The binder covered a largely helical face of histidinol-phosphate transaminase, where acidic and basic side chains surround small patches of nonpolar surface. The target sequence may represent just one domain of the enzyme. The binder was a nanobody of 113 residues, and both chains are numbered sequentially as shown, not by an antibody scheme.

Target: MQVKDALVGERRRLMAALADVPYLEPYPSHANFILCKVQGRDAKGVKDALANKGIMVRHYAKKELSGFIRISVGKPEHTDALLEALHSI

Starting nanobody: QVQLQESGGGLVQPGGSLRLSCAASGTTLSLYYMGWYRQAPGKERELVASISRRGNIVYAESVEGRFTISRDNVKNTLYLQMNSLKPEDTAMYYCRDSRPSSWGQGTQVTVSS

This is the structural model for those sequences.
């Protein structure tokens, strides 16, 4: 499957920006999402806080994944809104 | 209302250089995320370079080592220095400011012999 240049570029931008969020550890991705380990906070709590700001990420209750959130790669406007929310909670 | 205005585009030979500028009228550029995107005909708009509020910079892989993004907060201007230009760099180049979410009108860059 070929990944569009727009997706690759925005994924690269999102990856770099997530590394600057102190409570997240992003994992390298070749997909349309980035898996992030949540550090020093409850991962479900982060998901819920983002949802209150209108930002949807995924969290899985399964034991192996309960400390993670999954963030989709979207358009530049979505990336900016996500980052603003991440820095405000 | 903020208006972003790009300038500095034009026609240049392969291997040449251009410097793009982006200025905001009626206000200052944000301290949030800013960047340059480009769009060739029939393609989606794609990242060229971005700079975060903390000064962290990201480049598209295709331009890394050739392009340099910078911001002058005194002049309220975002720049893109484009060196070693290739025909593949031909596109409309857009400035983006994340706060408020806005795009400039674009400036055309054409790299052709």
């Amino acid at each position: 499957m070929q990944v569009k240049d727009a997706l690759v570029g925005e994924r690269r931008r999102l990856m770099a920006a997530l590394a600057d969020v102190p409570y997240l550890e992003p994992y390298p991705s070749h997909a349309n999402f980035i898996l992030c380990k949540v550090q020093g906070r409850d991962a479900k709590g982060v998901k819920d806080a983002l949802a209150n700001k209108g930002i949807m990420v995924r969290h899985y209750a399964k034991k192996e994944l309960s400390g993670f959130i999954r963030i989709s790669v979207g358009k530049p406007e979505h990336t900016d809104a996500l980052l603003e929310a991440l820095h405000s909670i | 209302q903020v208006q972003l205005q790009e300038s500095g585009g034009g026609l240049v030979q392969p291997g040449g250089s251009l410097r793009l500028s982006c200025a905001a009228s009626g206000t200052t550029l944000s301290l949030y995320y800013m960047g340059w995107y480009r769009q060739a005909p029939g393609k989606e708009r794609e990242l060229v370079a971005s700079i975060s509020r903390r000064g962290n910079i990201v480049y598209a892989e295709s331009v890394e080592g050739r392009f340099t993004i910078s911001r002058d907060n005194v002049k309220n201007t975002l720049y893109l220095q484009m060196n070693s230009l290739k025909p593949e760099d031909t596109a409309m180049y857009y400035c983006r400011d994340s706060r408020p979410s806005s795009w400039g009108q674009g400036t055309q860059v054409t790299v052709s012999s």

All structures and effects on binding described here were computed, not measured.

In the starting model, the nanobody's CDR1 loop lay against target L83 and H87. CDR2 reached target R12, R13, D20 and H87, while CDR3 met the acidic E77, D80 and E84. The framework also took part, notably through Y37, L47, E64 and W103. Each round mutated the best design so far, called the reference, and every mutation refers to the nanobody.

## Round 1: Y33G and S98T

Relative to the starting reference, Y33G with S98T made the predicted interaction weaker. Y33 in CDR1 had rested on target L83 and hydrogen-bonded to H87, whereas glycine, with no side chain, made no lasting contact. T98 in CDR3 lay against target D80 much as serine had. The missing tyrosine seemed the likelier cause, though the pair was not separated. Neither mutation was kept.

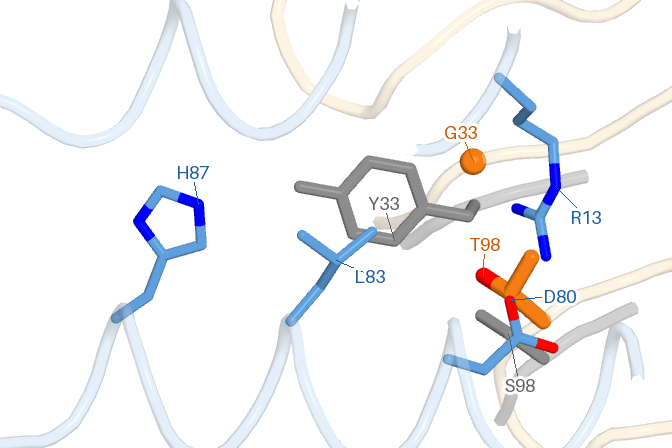
Y33G and S98T near target R13, D80, L83 and H87, with old side chains in gray, new ones in orange and target residues in blue. In every panel, a dashed line is a polar contact in that particular model; the text follows the consensus of the predictions, so the two can differ.

## Round 2: R53H and R96K

Predicted binding by the R53H, R96K variant trailed far behind that of the reference. R53 in CDR2 had leaned on target H87 and hydrogen-bonded to it, while R96 in CDR3 had touched E77 and formed a salt bridge with D80. Both replacements shortened an arginine's reach, but the variant could not be placed reliably, so its contacts offered no explanation. It was discarded.

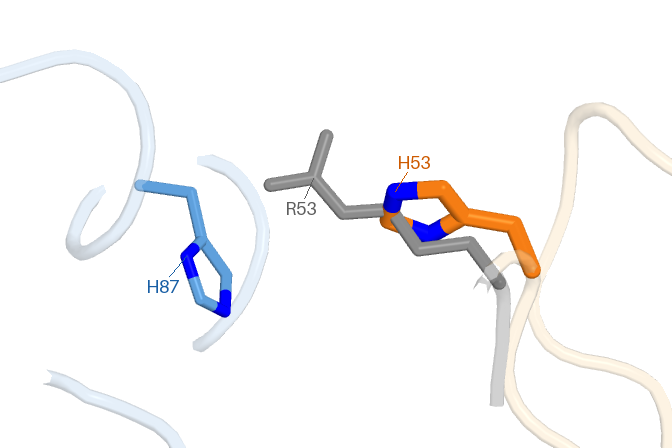
R53H beside target H87, with the variant superimposed on the earlier pose.

## Round 3: Y33V and R53T

The models suggested that Y33V with R53T left affinity much lower, and the pair was dropped. No dependable binding arrangement emerged. Both original residues had hydrogen-bonded to target H87, and short, branched side chains plausibly could not span the same distance.

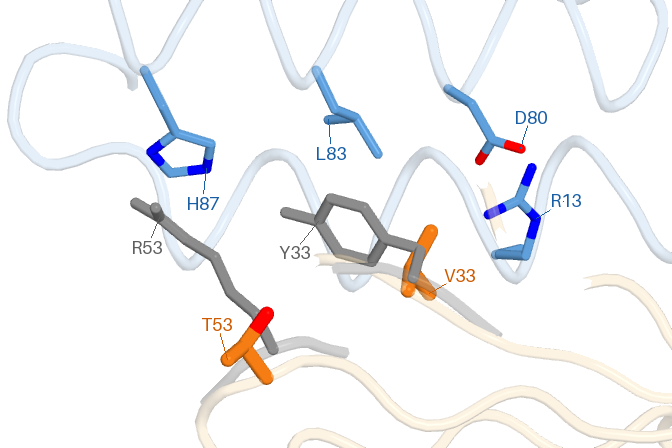
Y33V and R53T near target R13, D80, L83 and H87, overlaid on the earlier pose.

## Round 4: Y32W

Introduced into the reference, Y32W produced a gain in predicted binding. Y32 in CDR1 had made no consistent contact, but tryptophan settled against target H87. Its broader ring probably reached surface that tyrosine could not, outweighing the loss of the hydrogen bond from nanobody R53 to that histidine. This variant became the reference.

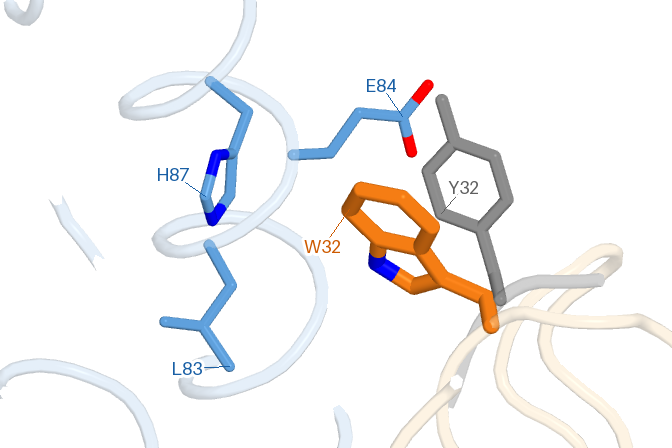
Y32W near target L83, E84 and H87.

## Round 5: R54K and N56R

Together, the CDR2 mutations R54K and N56R strengthened the modelled interaction. R54 had only grazed target D20, whereas K54 lay against it and made a hydrogen bond involving backbone. At position 56, asparagine's hydrogen bond to D20 gave way to a salt bridge, and the longer arginine also touched target A19 and hydrogen-bonded to its backbone. Well-placed positive charge appeared to suit this acidic spot, although neither mutation could be credited alone. Both were carried forward.

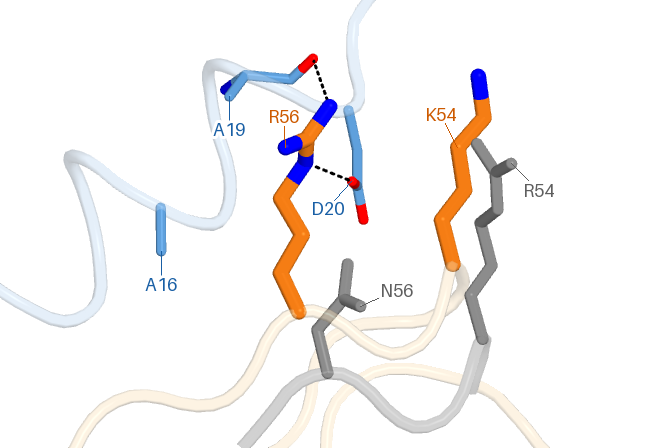
R54K and N56R beside target A16, A19 and D20.

## Round 6: S50E and V58Y

Computed binding by the S50E, V58Y variant fell far short of the reference, which was retained. In CDR2, S50 had sat against target R13 and V58 against R12. Glutamate might seem a natural partner for arginine, yet no trustworthy complex was obtained. Both replacements were larger and may have crowded a close fit.

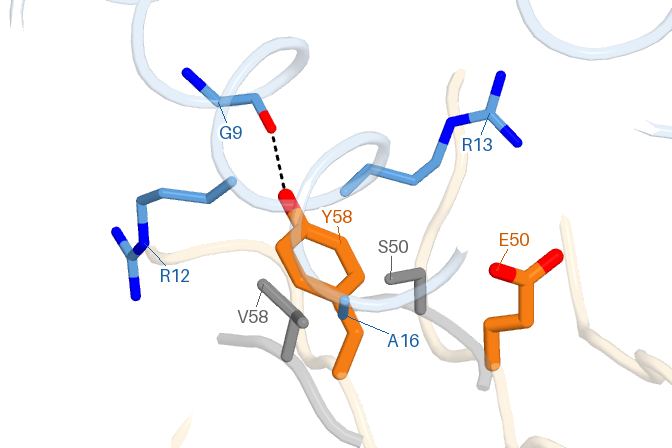
S50E and V58Y near target G9, R12, R13 and A16.

## Round 7: V58Y and R96W

It appeared from the prediction that V58Y with R96W lowered affinity greatly. The variant had no well-defined position on the target. Large rings replaced both the valine beside target R12 and the arginine that had lain against P76 and E77 and paired with D80. Excess bulk was a possible cause at either site, and the pair was rejected.

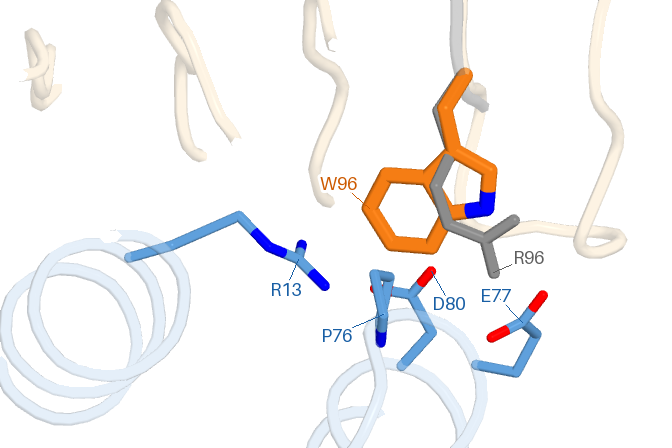
R96W among target R13, P76, E77 and D80, with the variant superimposed on the earlier pose.

## Round 8: Y59W

Y59W produced a loss in predicted binding and was not adopted. This CDR2 position kept its backbone hydrogen bond to target R12, but neighbors loosened: R53 no longer rested on target H87, K54 lost its hydrogen bond to D20, and R56 drew away from A19. The larger ring may have acted indirectly, by shifting the loop.

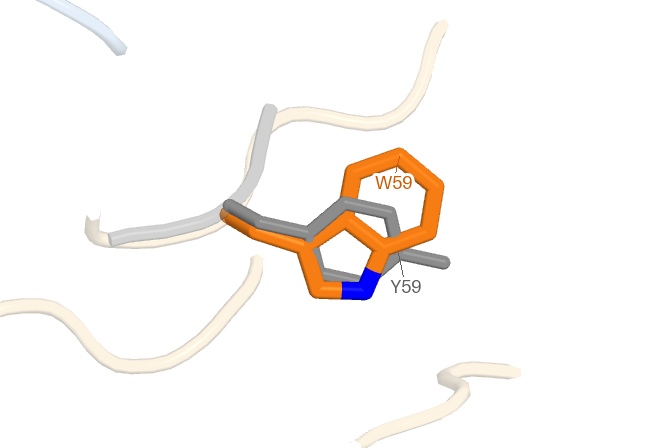
Y59W, with no target residue close enough to be drawn.

## Round 9: R96Y

Relative to the reference, R96Y made the computed interaction much weaker. Tyrosine touched target P76 and D80 and hydrogen-bonded to D80, but gave up the salt bridge and the contact with E77. Farther away, R56 gained a hydrogen bond to the backbone of target A16, while Y33 lost its bond to H87, and S52 and K54 lost theirs to D20. Such scattered changes suggested that the bulky ring had altered how the whole nanobody sat. R96 stayed.

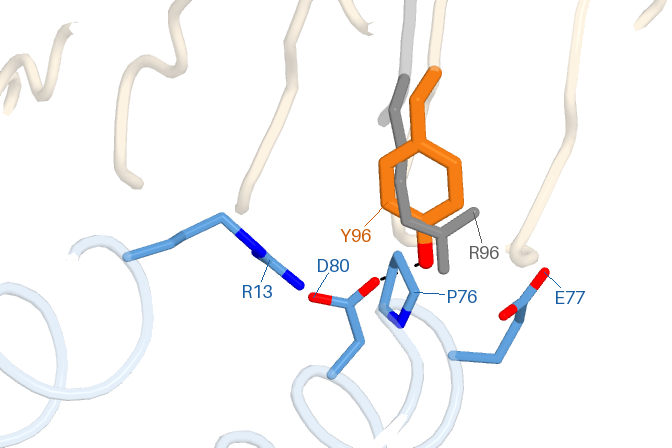
R96Y among target R13, P76, E77 and D80.

## Round 10: S101L

Predicted binding by the S101L variant was far below that of the reference. Like the serine it replaced in CDR3, leucine merely brushed target E77. Elsewhere, R53 slipped off target H87 and R96 off P76, while R56 moved closer against D20. These small shifts did not readily explain so large a loss. The mutation was discarded.

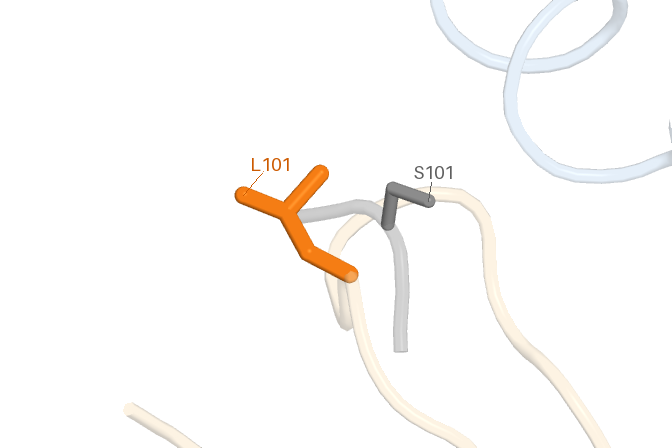
S101L, with the old binder overlaid on the new pose and no target residue near enough to show.

## Round 11: R53Y and K54N

R53Y with K54N appeared to leave predicted affinity much lower. R53 had lain against target H87 and made a backbone hydrogen bond with D20, whereas tyrosine only skimmed D20. N54 still touched and hydrogen-bonded to D20. The lost H87 contact may have mattered, as may the removal of positive charge near the aspartate. Neither change was kept.

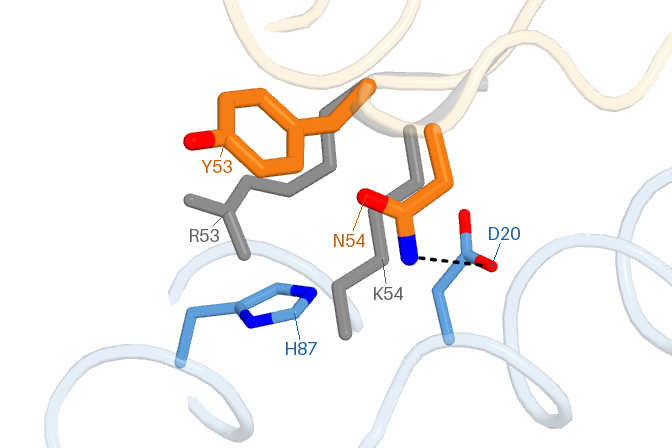
R53Y and K54N near target D20 and H87.

## Round 12: Y33K and S52Y

Introduced together, Y33K and S52Y produced a large loss in modelled binding, and the reference stood. Y33 had covered target A17, L83 and H87, while S52 in CDR2 had hydrogen-bonded to D20. The variant's placement was too uncertain to interpret. A charge on that largely nonpolar patch, or a ring in a serine's space, could each have been disruptive.

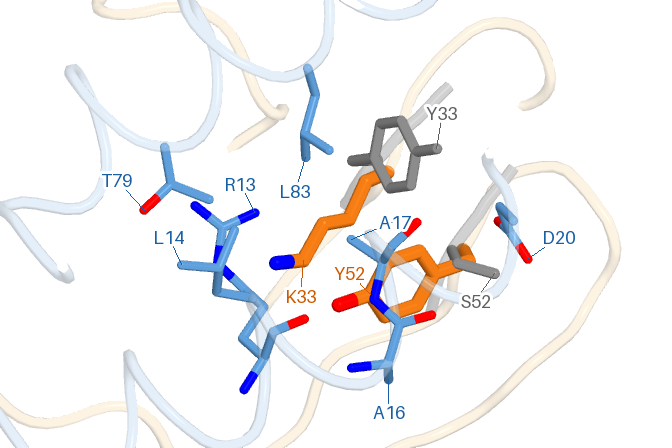
Y33K and S52Y overlaid on the earlier pose, near target residues including A16, A17, D20 and L83.

## Round 13: S101N

S101N made the predicted interaction much weaker and was rejected. Asparagine lost even serine's slight contact with target E77, while K54 lost its hydrogen bond to D20 and R56 its contact with A19. The local contacts again explained little. Since a polar and a nonpolar replacement had both fared badly, serine's small size or its influence on loop shape may have been important.

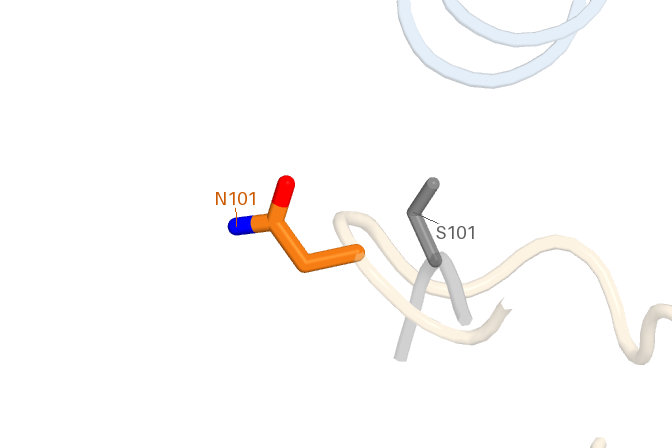
S101N, with the old binder superimposed on the new pose and no target residue within drawing range.

## Round 14: R96H and S98G

Computed binding by the R96H, S98G variant surpassed that of the reference. H96 exchanged the salt bridge with target D80 for a hydrogen bond and gave up contact with P76 and E77, but it also removed a positive charge from beside target R13. G98 scarcely reached D80, while S101 now lay against that aspartate and hydrogen-bonded to it.

The smaller residues may have let CDR3 settle around D80. Relief of repulsion was unlikely to be the whole explanation, because R96Y had also removed the charge. The mutations entered the reference together, their separate contributions unknown.

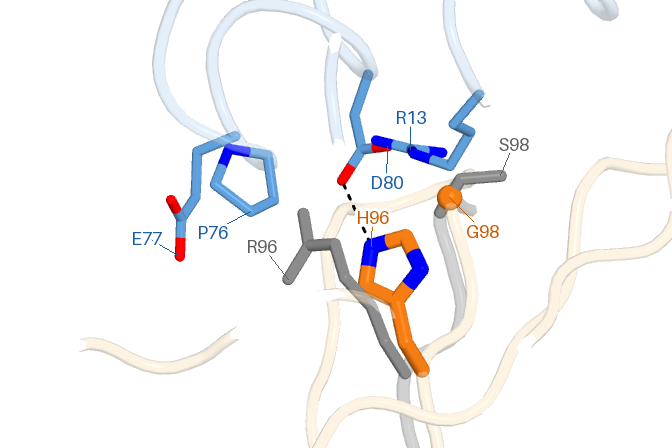
R96H and S98G near target R13, P76, E77 and D80.

## Round 15: S50D

By prediction, S50D left affinity far lower, and serine was retained. S50 had fitted against target R13, but the aspartate variant yielded no reliable complex. This single mutation showed that an opposite charge near an arginine need not be favorable. A carboxylate may have been too costly to bury without the right geometry for a salt bridge, which would also fit the earlier S50E result.

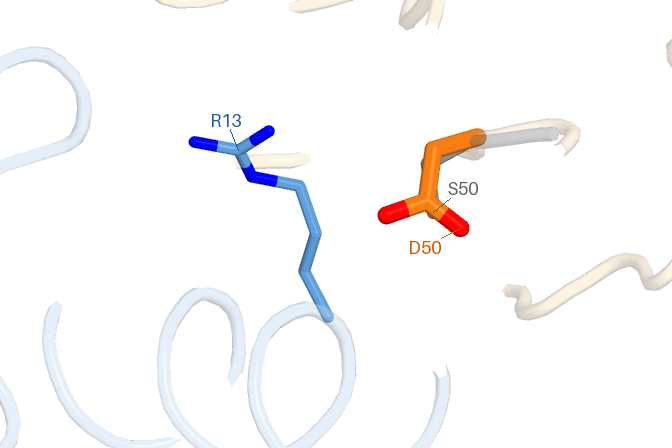
S50D beside target R13, with the variant overlaid on the earlier pose.

## Round 16: Y33T and R53N

Y33T with R53N produced a loss in computed binding. Threonine found a hydrogen bond to target R13 but abandoned tyrosine's contacts with A17, L83 and H87. Asparagine gave up arginine's hold on H87 and only brushed D20. The new bond, and added contact between nanobody W103 and target E77, apparently did not compensate. The pair was dropped.

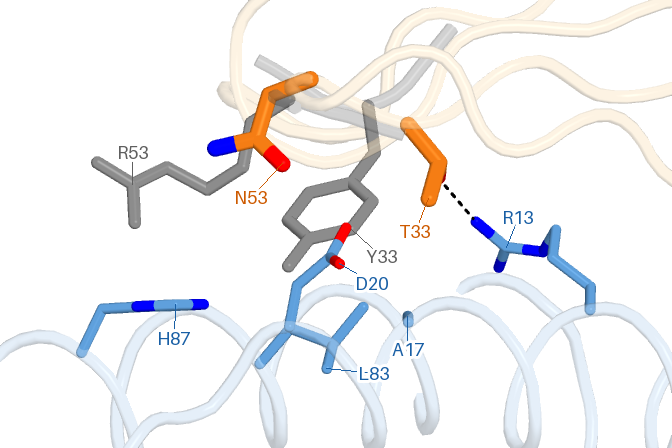
Y33T and R53N near target R13, A17, D20, L83 and H87.

## Round 17: S50G and G98L

Relative to the reference, S50G with G98L weakened the predicted interaction. Leucine reached target D80 and L83, adding contact where glycine had made almost none. However, G50 lost serine's contact with target R13, and R53 no longer rested on H87. Either a gap at position 50 or a less flexible CDR3 could have been responsible. Neither mutation was kept.

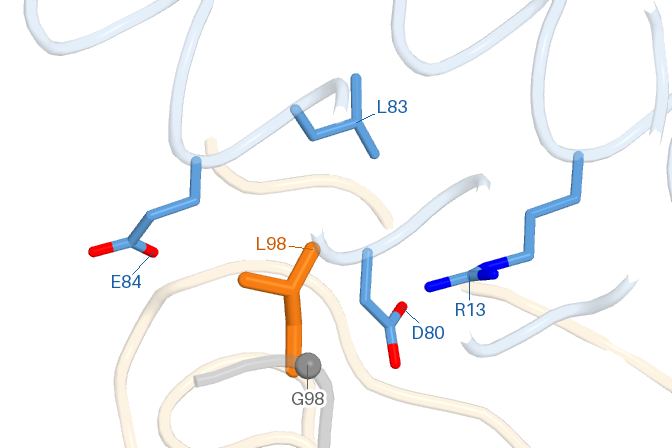
G98L near target R13, D80, L83 and E84.

## Round 18: V58W and Y59L

Modelled binding by the V58W, Y59L variant lagged far behind that of the reference, which remained unchanged. Both positions had engaged target R12, V58 by close contact and Y59 through a backbone hydrogen bond. The variant could not be positioned with confidence. Every variant with an aromatic residue at 58 had fared this way, suggesting limited room, though each carried a second mutation.

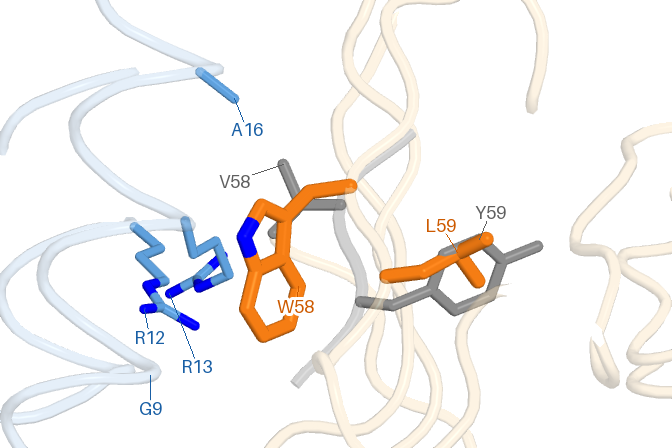
V58W and Y59L near target G9, R12, R13 and A16.

## The resulting design

The best design was the reference established in round 14, carrying Y32W, R54K, N56R, R96H and S98G. Its predicted binding was far better than that of the starting nanobody, and its interface was modelled with confidence.

Final nanobody: QVQLQESGGGLVQPGGSLRLSCAASGTTLSLWYMGWYRQAPGKERELVASISRKGRIVYAESVEGRFTISRDNVKNTLYLQMNSLKPEDTAMYYCHDGRPSSWGQGTQVTVSS

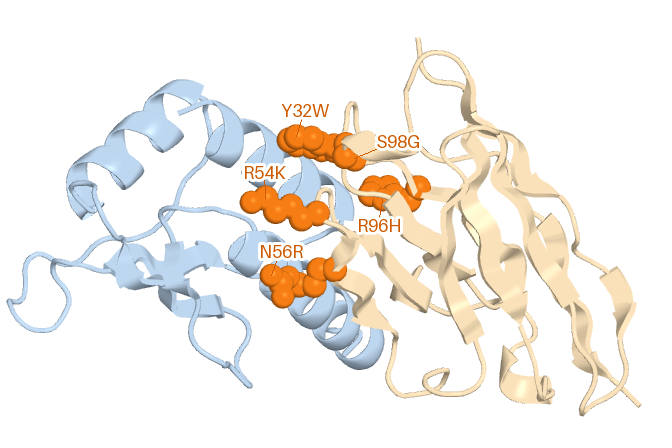
The whole final complex, with the target in pale blue, the binder in pale orange and side chains that differ from the start as orange spheres.

## What the target wanted from a binder

Around target H87, the predictions favored large side chains: W32 against the histidine, Y33 hydrogen-bonding to it while covering A17 and L83, and R53 adding contact and a hydrogen bond. At target D20, they favored a small hydrogen-bonding residue, S52, alongside the basic K54 and R56, with the arginine extending over A16 and A19. At target D80, they favored compact polar partners, H96 and S101, accompanied by glycine at 98.

Beside target R12 and R13, the preferred arrangement kept a small neutral S50, a compact nonpolar V58 and tyrosine at 59. The framework supplied further contacts that were never varied: Y37 with target E10, R13 and P76, L47 with G9 and R13, E64 with R12, and W103 with P76 and E77.

The predictions argued most directly against aspartate at 50, tryptophan at 59, tyrosine at 96, and leucine or asparagine at 101. Evidence from paired mutations also discouraged replacing Y33 or R53, and placing large rings at 52 or 58.